# Nanobody substitutions against a DUF6966 domain-containing protein

The target was a DUF6966 domain-containing protein from Alteromonadales, possibly a single domain of the full protein. The binding site was almost entirely helical and mixed charged and polar side chains with nonpolar and aromatic ones. All structures and binding effects described here were computed, not measured.

Target sequence: MKHDYGEYQAKLERMIDLLYSHNELHWANYFKKSAEFLSKGQPQKSIYHSLGAYGGMSSINDCLAFTGASEQDLKLGFQLRHELWLICKSKQSMLKRILEF

Starting nanobody sequence: QVQLQESGGGLVQAGGSLRLSCAASGSTSRISAMGWYRQAPGKEREFVAGIRLVGETDYADSVKGRFTISRDNAKNTVYLQMNSLKPEDTAVYYCAVDLFRGRGLVDPSTGDADYWGQGTQVTVSS

Folding the sequences together gives this model.
Amino acid sequence: MKHDYGEYQAKLERMIDLLYSHNELHWANYFKKSAEFLSKGQPQKSIYHSLGAYGGMSSINDCLAFTGASEQDLKLGFQLRHELWLICKSKQSMLKRILEF
Amino acid sequence: QVQLQESGGGLVQAGGSLRLSCAASGSTSRISAMGWYRQAPGKEREFVAGIRLVGETDYADSVKGRFTISRDNAKNTVYLQMNSLKPEDTAVYYCAVDLFRGRGLVDPSTGDADYWGQGTQVTVSS
């Protein structure tokens, strides 16, 4: 894994950590698959998988509530959700994805 | 809640190799990192190697280039391949696991982990 994906990796790990701490198990397990793609040297597969959380019906923007979280954790959750999307969009590449196996 | 089972320790001559394994069982879904520490007689426990779920690895300076950590996420098992062993590598090697806890990632060099194994003896004779 090259440092070109270091910021993405850090935000992904922060997101998984926050999701588990608030028992958001569906989304935590969803993003663990992104982490597993990273561990296999498939960063573009990881990024495209993560972006899948934001599209379609029942997206993370529609379903994630952080029920019972503090105001501080709610703000962090909103921030991480947005920032992860931004870094994914900035790093996605269809050519690099096609070249990953 | 997480149980760790180490294996692969033993007696080996200097210059030889050993491969340690550690399988995690129980409530493993929250594992963020797995790794190895060691403790020689009369010394403090020290970090050896760690690997995070995303695949990033870290090593103590004393083992870089000789030891390789790897992980099989499907089996929740971490491996430590130890090559070019020296007598000073003699120690009890402990498997350690960190969890996602909502406090950010733990620096593996802190010597603090959420779960520990029972340890496996590695003895390197000259």
């Amino acid at each position: 894994m090259k440092h070109d994906y270091g910021e993405y990796q850090a935000k992904l790990e922060r997101m998984i950590d926050l999701l588990y701490s608030h028992n958001e198990l569906h989304w935590a397990n969803y993003f663990k698959k992104s982490a597993e793609f990273l561990s296999k040297g498939q960063p573009q597969k990881s990024i495209y998988h993560s972006l899948g959380a934001y599209g379609g019906m029942s997206s993370i923007n529609d379903c994630l509530a952080f029920t019972g979280a503090s105001e501080q954790d709610l703000k962090l959750g909103f921030q991480l959700r947005h920032e992860l999307w931004l870094i994914c969009k900035s790093k996605q590449s269809m050519l690099k994805r096609i070249l990953e196996f | 809640q997480v149980q760790l089972q180490e294996s692969g320790g033993g007696l080996v001559q200097a210059g030889g190799s050993l491969r340690l394994s550690c399988a995690a069982s129980g409530s493993t879904s929250r594992i963020s990192a797995m790794g190895w520490y060691r403790q020689a007689p009369g010394k403090e426990r020290e970090f050896v190697a760690g690997i995070r779920l995303v695949g990033e690895t870290d090593y103590a300076d004393s083992v870089k280039g000789r030891f390789t950590i790897s992980r099989d996420n499907a089996k929740n098992t971490v491996y430590l391949q130890m090559n070019s062993l020296k007598p000073e590598d003699t120690a009890v090697y402990y498997c350690a696991v960190d969890l996602f806890r909502g406090r950010g990632l733990v620096d593996p060099s802190t010597g603090d982990a959420d779960y520990w194994g029972q340890g496996t003896q590695v003895t390197v004779s000259s």

Numbering runs sequentially along each chain rather than by an antibody scheme. Each variant was compared with the template, the best design up to that point. All substitutions were in the nanobody's binding loops, CDR1 to CDR3.

## 1. Positions 53, 54 and 103

The first variant had isoleucine in place of Leu53, threonine in place of Val54 and glycine in place of Arg103. In CDR2, Leu53 had rested against target Lys32 and Ala35, while Val54 had nestled among target Gln9, Glu13, Ala35 and Leu38 and formed a backbone hydrogen bond with Ser39. In CDR3, the Arg103 backbone had bonded to target Asp17.

The variant scored far below the template and could not be placed reliably. A hydroxyl may have suited the partly nonpolar surroundings of position 54 poorly, or glycine may have loosened CDR3.

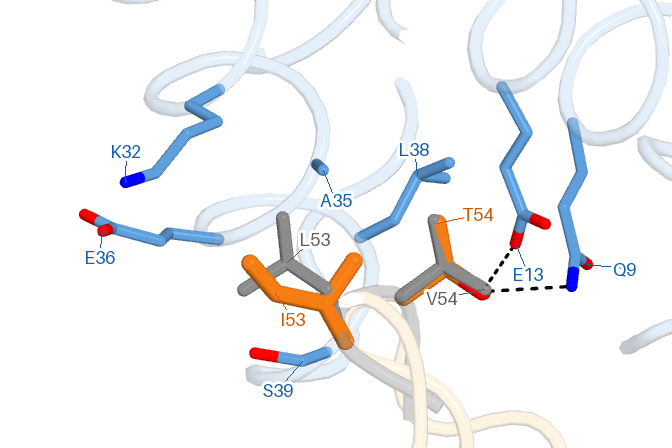
Threonine in place of Val54 and isoleucine in place of Leu53 near target Gln9, Glu13, Lys32, Ala35 and Leu38, with old side chains gray, new ones orange and target residues blue. Throughout, dashed lines are the polar contacts of just the one model drawn; a bond that most other predictions lack is treated as absent in the text.

## 2. Positions 53 and 56

Isoleucine in place of Leu53, beside target Lys32 and Ala35, was paired with alanine in place of Glu56, which had hydrogen-bonded to target Gln9.

Predicted binding was essentially unchanged, and the template was kept. Ile53 preserved leucine's contacts, whereas Ala56 only grazed Gln9. Nanobody Arg52 settled against target Glu13, but the backbones at 103 and 104 lost their bonds to target Asp17. Gains and losses may have cancelled.

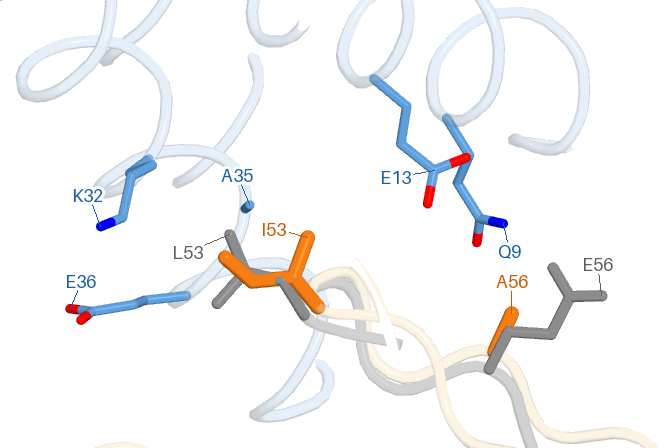
Isoleucine in place of Leu53 and alanine in place of Glu56, with target Gln9, Lys32 and Ala35.

## 3. Positions 100 and 103

This variant carried lysine in place of both Phe100 and Arg103. The Phe100 ring had lain against target Ile16, Asp17 and Tyr20, and the Arg103 backbone had bonded to Asp17.

It was predicted to bind much more weakly, with no dependable binding geometry. Losing the ring was the likelier cause, since a flexible, charged chain covers a nonpolar patch poorly.

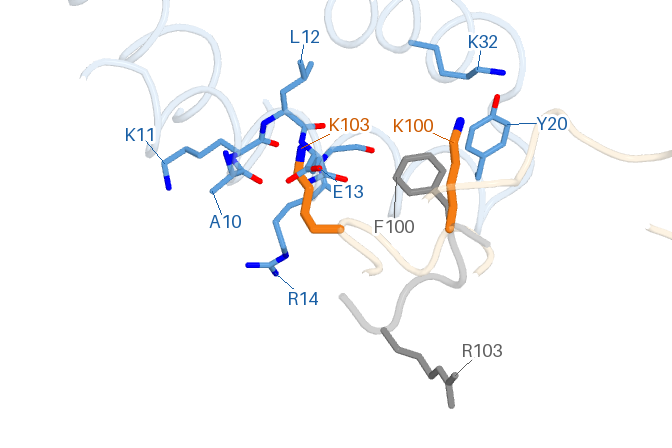
Lysine in place of Phe100 and Arg103, overlaid on the earlier design's pose, with target Glu13, Arg14 and Tyr20.

## 4. Positions 29 and 32

CDR1 received aspartate in place of Ser29 and alanine in place of Ser32. The Ser29 backbone had hydrogen-bonded to target Tyr20 and Lys32, while Ser32 had made no lasting contact.

The pair was predicted to strengthen binding, and the variant became the template. Asp29 retained the backbone bonds and Ala32 stayed clear of the target, so the contacts did not explain the gain. A negative charge near target Lys32 may have helped.

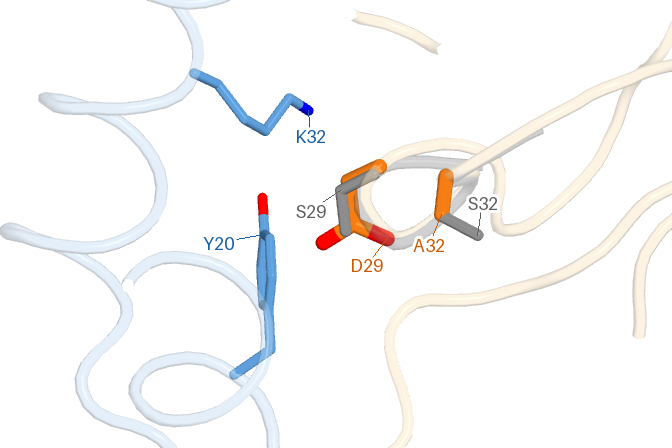
Aspartate in place of Ser29 and alanine in place of Ser32, with target Tyr20 and Lys32.

## 5. Position 56

Alanine in place of Glu56, the hydrogen-bond partner of target Gln9, was tested alone.

This variant scored below the template. Ala56 scarcely reached Gln9, and the lost hydrogen bond probably accounted for the drop. Isoleucine may have masked this cost in variant 2, although the templates differed.

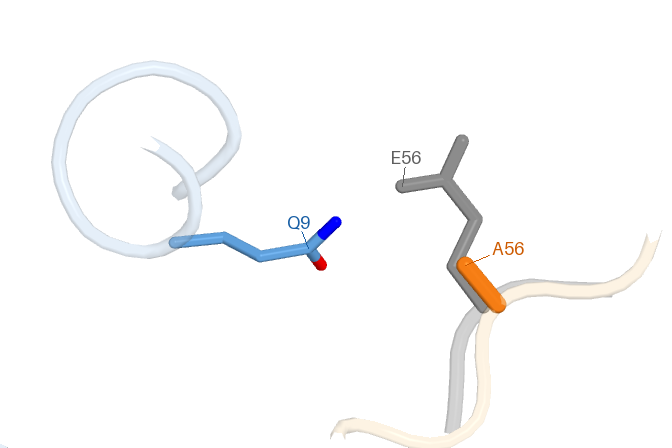
Alanine in place of Glu56, with target Gln9.

## 6. Position 98

The sole substitution was phenylalanine in place of Asp98, a CDR3 residue with no persistent target contact.

The variant was predicted to bind more tightly and became the template. Phe98 also stayed off the target, while nanobody Glu56 added close contact with target Gln9. The benefit was presumably indirect, perhaps through better support of the loops.

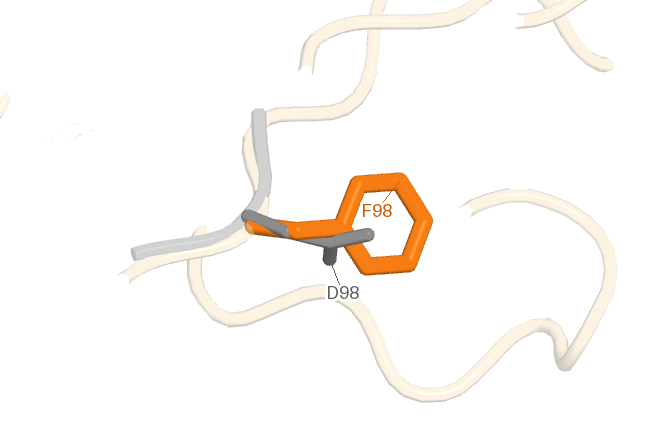
Phenylalanine in place of Asp98, with no target residue near enough to be drawn.

## 7. Positions 30, 100 and 101

This variant combined methionine in place of Arg30, glutamate in place of Phe100 and histidine in place of Arg101. Arg30 had leaned on target Tyr20 and hydrogen-bonded to its backbone and to Asn23. Phe100 had covered target Ile16, Asp17 and Tyr20, and the Arg101 backbone had bonded to Asp17.

It scored far below the template, and its placement was uncertain. Methionine cannot reproduce arginine's hydrogen bonds, and glutamate would bring a like charge toward Asp17; either could have been responsible.

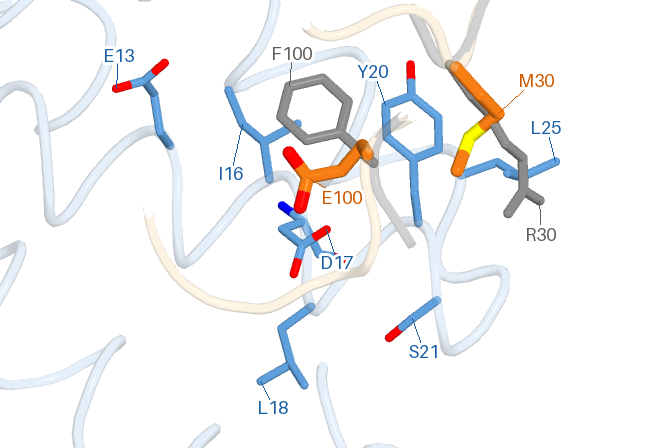
Glutamate in place of Phe100 and methionine in place of Arg30, overlaid on the earlier design's pose, with target Ile16, Asp17 and Tyr20.

## 8. Positions 53, 57 and 111

Isoleucine in place of Leu53 was joined by alanine in place of Thr57 and leucine in place of Gly111. In this template Leu53 had touched only target Ala35, and the other two had made no steady contact.

The variant scored above the template and replaced it. Ile53 reached target Lys32 as well as Ala35, while Ala57 and Leu111 remained off the interface. Isoleucine's branched shape may have fitted better, but the credit belonged to the set.

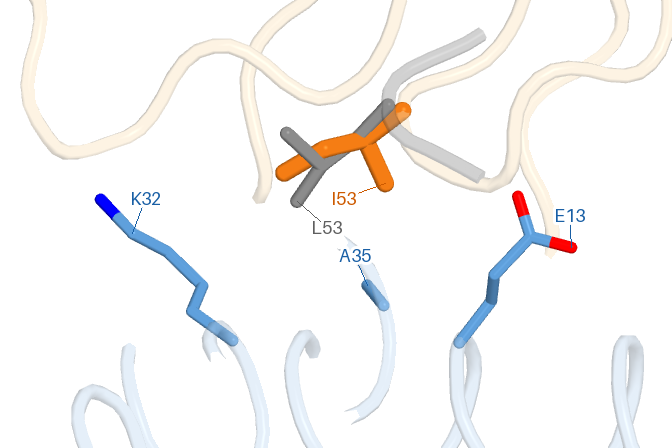
Isoleucine in place of Leu53, with target Glu13, Lys32 and Ala35.

## 9. Position 101

Alanine in place of Arg101 shortened a residue that had bonded to target Asp17 through its backbone.

The variant scored about level with the template, which was retained. Ala101 made the same bond, suggesting that the arginine side chain contributed little despite the nearby acid.

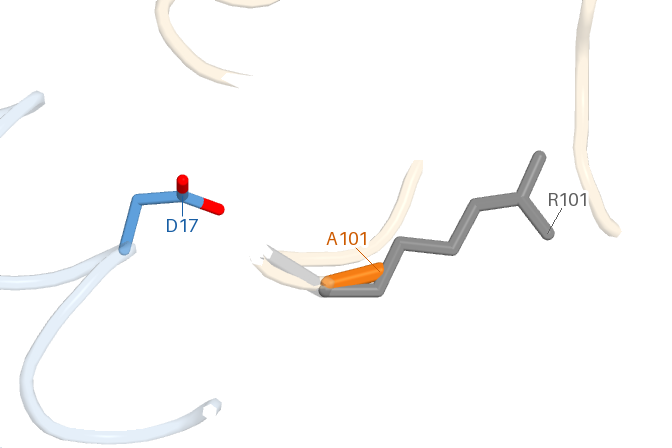
Alanine in place of Arg101, with target Asp17.

## 10. Positions 54, 101 and 105

The substitutions were alanine in place of Val54, lysine in place of Arg101 and aspartate in place of Leu105. Val54 had contacted target Gln9, Glu13, Ala35, Leu38 and Ser39, the Arg101 backbone had bonded to target Asp17, and Leu105 had rested on target Ala10 and Glu13.

Together they were predicted to weaken binding. Lys101 kept its bond, but Ala54 no longer reached Glu13 and Asp105 disengaged. Nanobody Ile53 and Glu56 also lost packing against Ala35 and Gln9, respectively. Reduced nonpolar contact, and possibly repulsion between Asp105 and Glu13, offered an explanation.

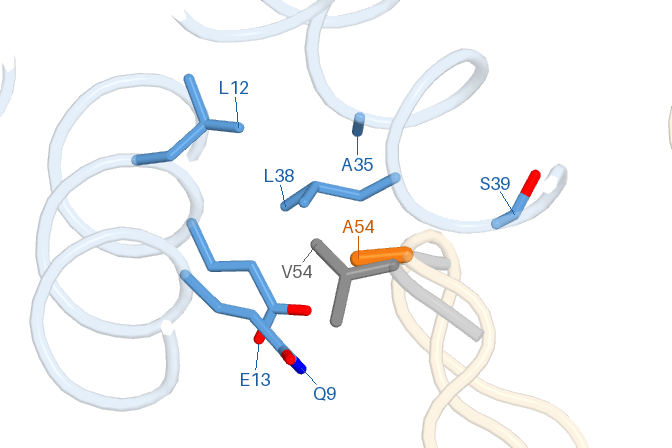
Alanine in place of Val54, with target Gln9, Glu13, Ala35, Leu38 and Ser39.

## 11. Positions 29, 53 and 104

This variant had asparagine in place of Asp29, glutamine in place of Ile53 and tyrosine in place of Gly104. The Asp29 backbone had bonded to target Tyr20 and Lys32, Ile53 had contacted target Lys32 and Ala35, and the Gly104 backbone had bonded to target Asp17.

Predicted binding was far weaker, and no trustworthy complex emerged. A polar amide may have suited Ala35 poorly, or tyrosine may have distorted the turn around Asp17.

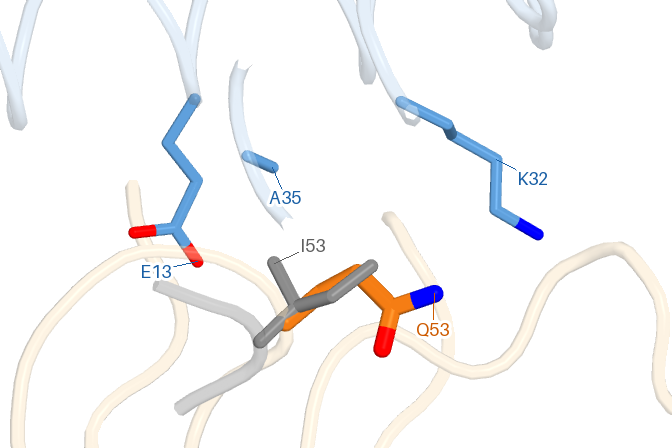
Glutamine in place of Ile53, with target Glu13, Lys32 and Ala35.

## 12. Positions 53 and 102

Valine in place of Ile53 shortened the side chain facing target Lys32 and Ala35. Tyrosine in place of Gly102 added a ring where the backbone had bonded to target Asp17.

The variant scored far below the template, with its position on the target unresolved. Glycine permits tight turns and close approach, which tyrosine may have prevented, though valine could also have contributed.

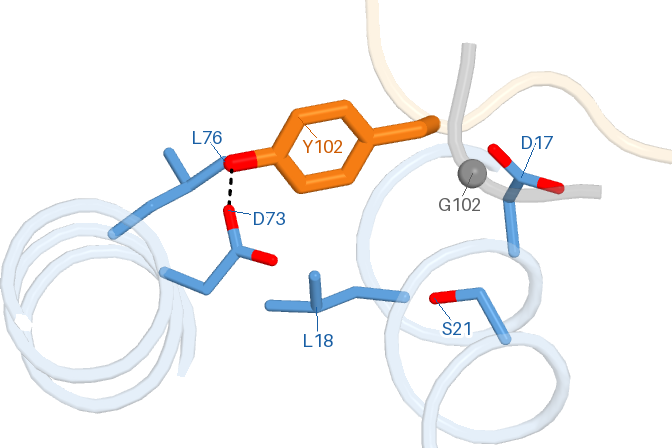
Tyrosine in place of Gly102, with target Asp17, Leu18 and Ser21.

## 13. Positions 30 and 56

Aspartate in place of Arg30 was combined with serine in place of Glu56. Arg30 had engaged target Tyr20 and Asn23, while Glu56 had contacted target Lys2 and Gln9, hydrogen-bonding to the latter.

These substitutions were predicted to weaken binding greatly. Asp30 merely brushed Tyr20, as Ser56 did Gln9, and the hydrogen bonds disappeared. Both side chains appeared too short, and aspartate also lacked arginine's hydrogen-bond donors.

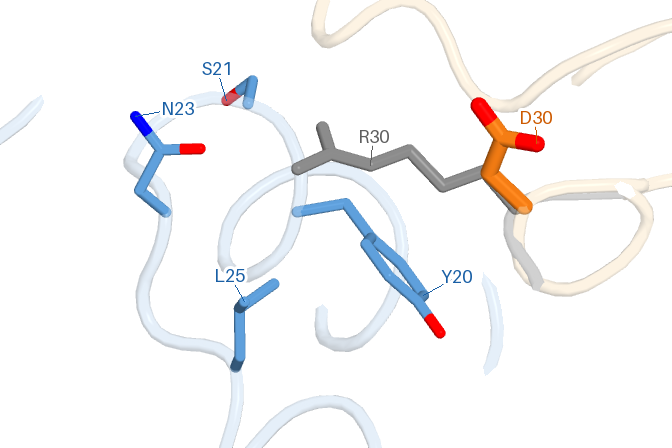
Aspartate in place of Arg30, with target Tyr20 and Asn23.

## 14. Position 100

Arginine in place of Phe100 removed the ring lying against target Ile16, Asp17 and Tyr20.

This change alone was predicted to make binding much weaker and left no credible bound arrangement. Together with the lysine and glutamate variants, it suggested that this patch favored a nonpolar ring over either charge, even beside Asp17.

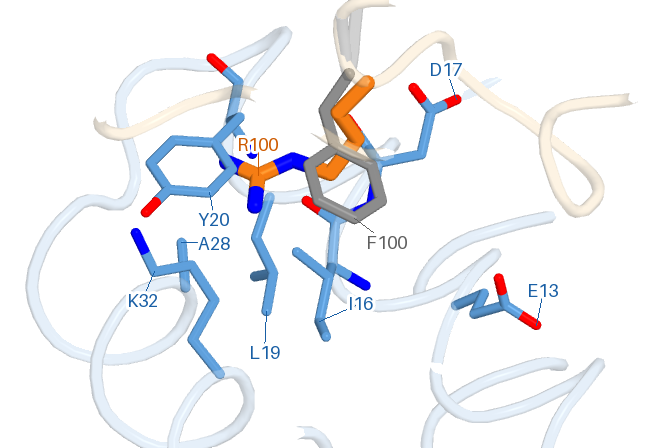
Arginine in place of Phe100, overlaid on the earlier design's pose, with target Ile16, Asp17 and Tyr20.

## 15. Positions 53, 58 and 103

The variant carried valine in place of Ile53, leucine in place of Asp58 and isoleucine in place of Arg103. Ile53 had contacted target Lys32 and Ala35, Asp58 had skimmed target Lys2, and the Arg103 backbone had bonded to target Asp17.

It scored far below the template. Ile103 kept its bond, but Val53 hardly reached Ala35 and Leu58 made no lasting contact. Nanobody Val54 gained target Leu12 while losing Leu38 and Ser39, and Glu56 lost its bond to target Gln9. CDR2 had apparently shifted, perhaps because valine underfilled its site.

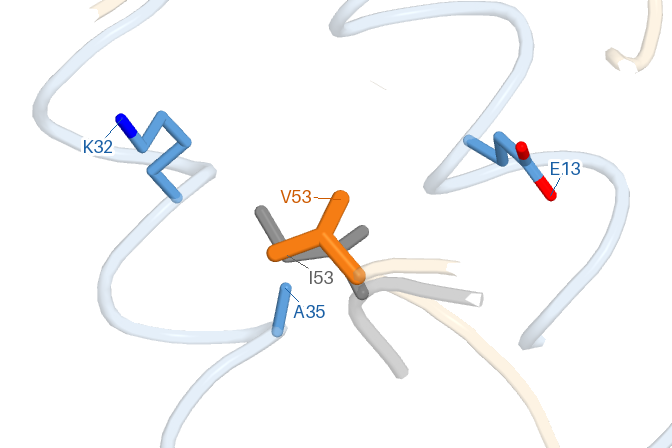
Valine in place of Ile53, with target Glu13, Lys32 and Ala35.

## 16. Positions 52 and 101

Lysine in place of Arg52 accompanied phenylalanine in place of Arg101. Arg52 had lain against target Glu13 and formed a salt bridge with it, and the Arg101 backbone had bonded to target Asp17.

The variant was predicted to bind more weakly. The salt bridge and backbone bond survived, but Lys52 did not pack against Glu13. Nanobody Leu105 gained contact with target Arg14, and Val106 a backbone bond to Glu13. However, Val54 lost target Leu38 and Ser39, and Glu56 its bond to target Gln9. Arginine's broad head group may have seated CDR2 better, although Phe101 could also have been responsible.

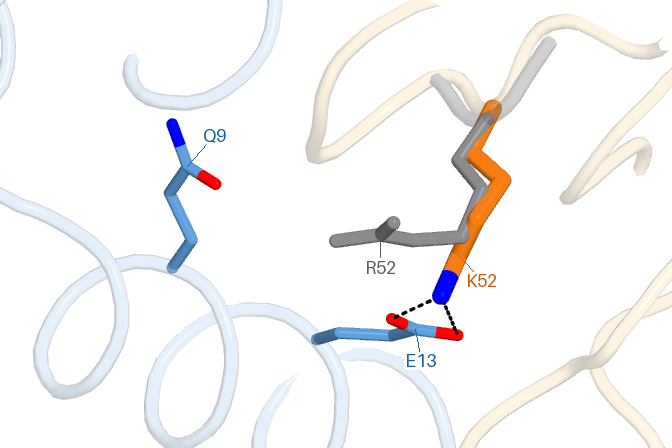
Lysine in place of Arg52, with target Gln9 and Glu13.

## The best design

Variant 8 was the best overall. It carried Asp29, Ala32, Ile53, Ala57, Phe98 and Leu111, scored far above the starting nanobody and had a confidently predicted interface.

Final sequence: QVQLQESGGGLVQAGGSLRLSCAASGSTDRIAAMGWYRQAPGKEREFVAGIRIVGEADYADSVKGRFTISRDNAKNTVYLQMNSLKPEDTAVYYCAVFLFRGRGLVDPSTLDADYWGQGTQVTVSS

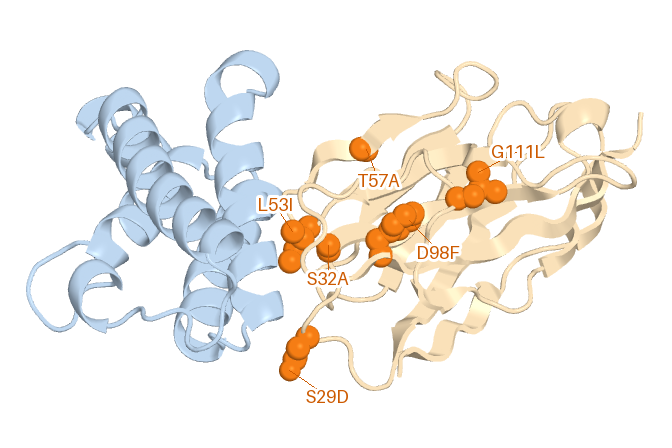
The final complex, with the target pale blue, the nanobody pale orange and side chains differing from the start as orange spheres.

## What the target favored

In CDR3, the predictions favored phenylalanine at 100 against target Ile16, Asp17 and Tyr20, followed by backbone hydrogen bonds from residues 101 to 104 to Asp17. Position 101 tolerated alanine. Leu105 added nonpolar cover over target Ala10 and Glu13.

In CDR2, they favored Arg52 paired with target Glu13, branched nonpolar Ile53 and Val54 around target Ala35, and a glutamate at 56 long enough to bond to target Gln9. In CDR1, they favored Arg30 reaching target Tyr20 and Asn23, with Asp29 near target Lys32. Phe98 showed that a residue outside the interface could also improve predicted binding.

The clearest changes to avoid, each tested alone, were arginine at 100 and alanine at 56. On the less certain evidence of combined substitutions, the predictions also disfavored other charges at 100, smaller or polar residues at 53 and 54, bulky rings at glycines 102 and 104, an acid at 105, and loss of arginine at 30 or 52.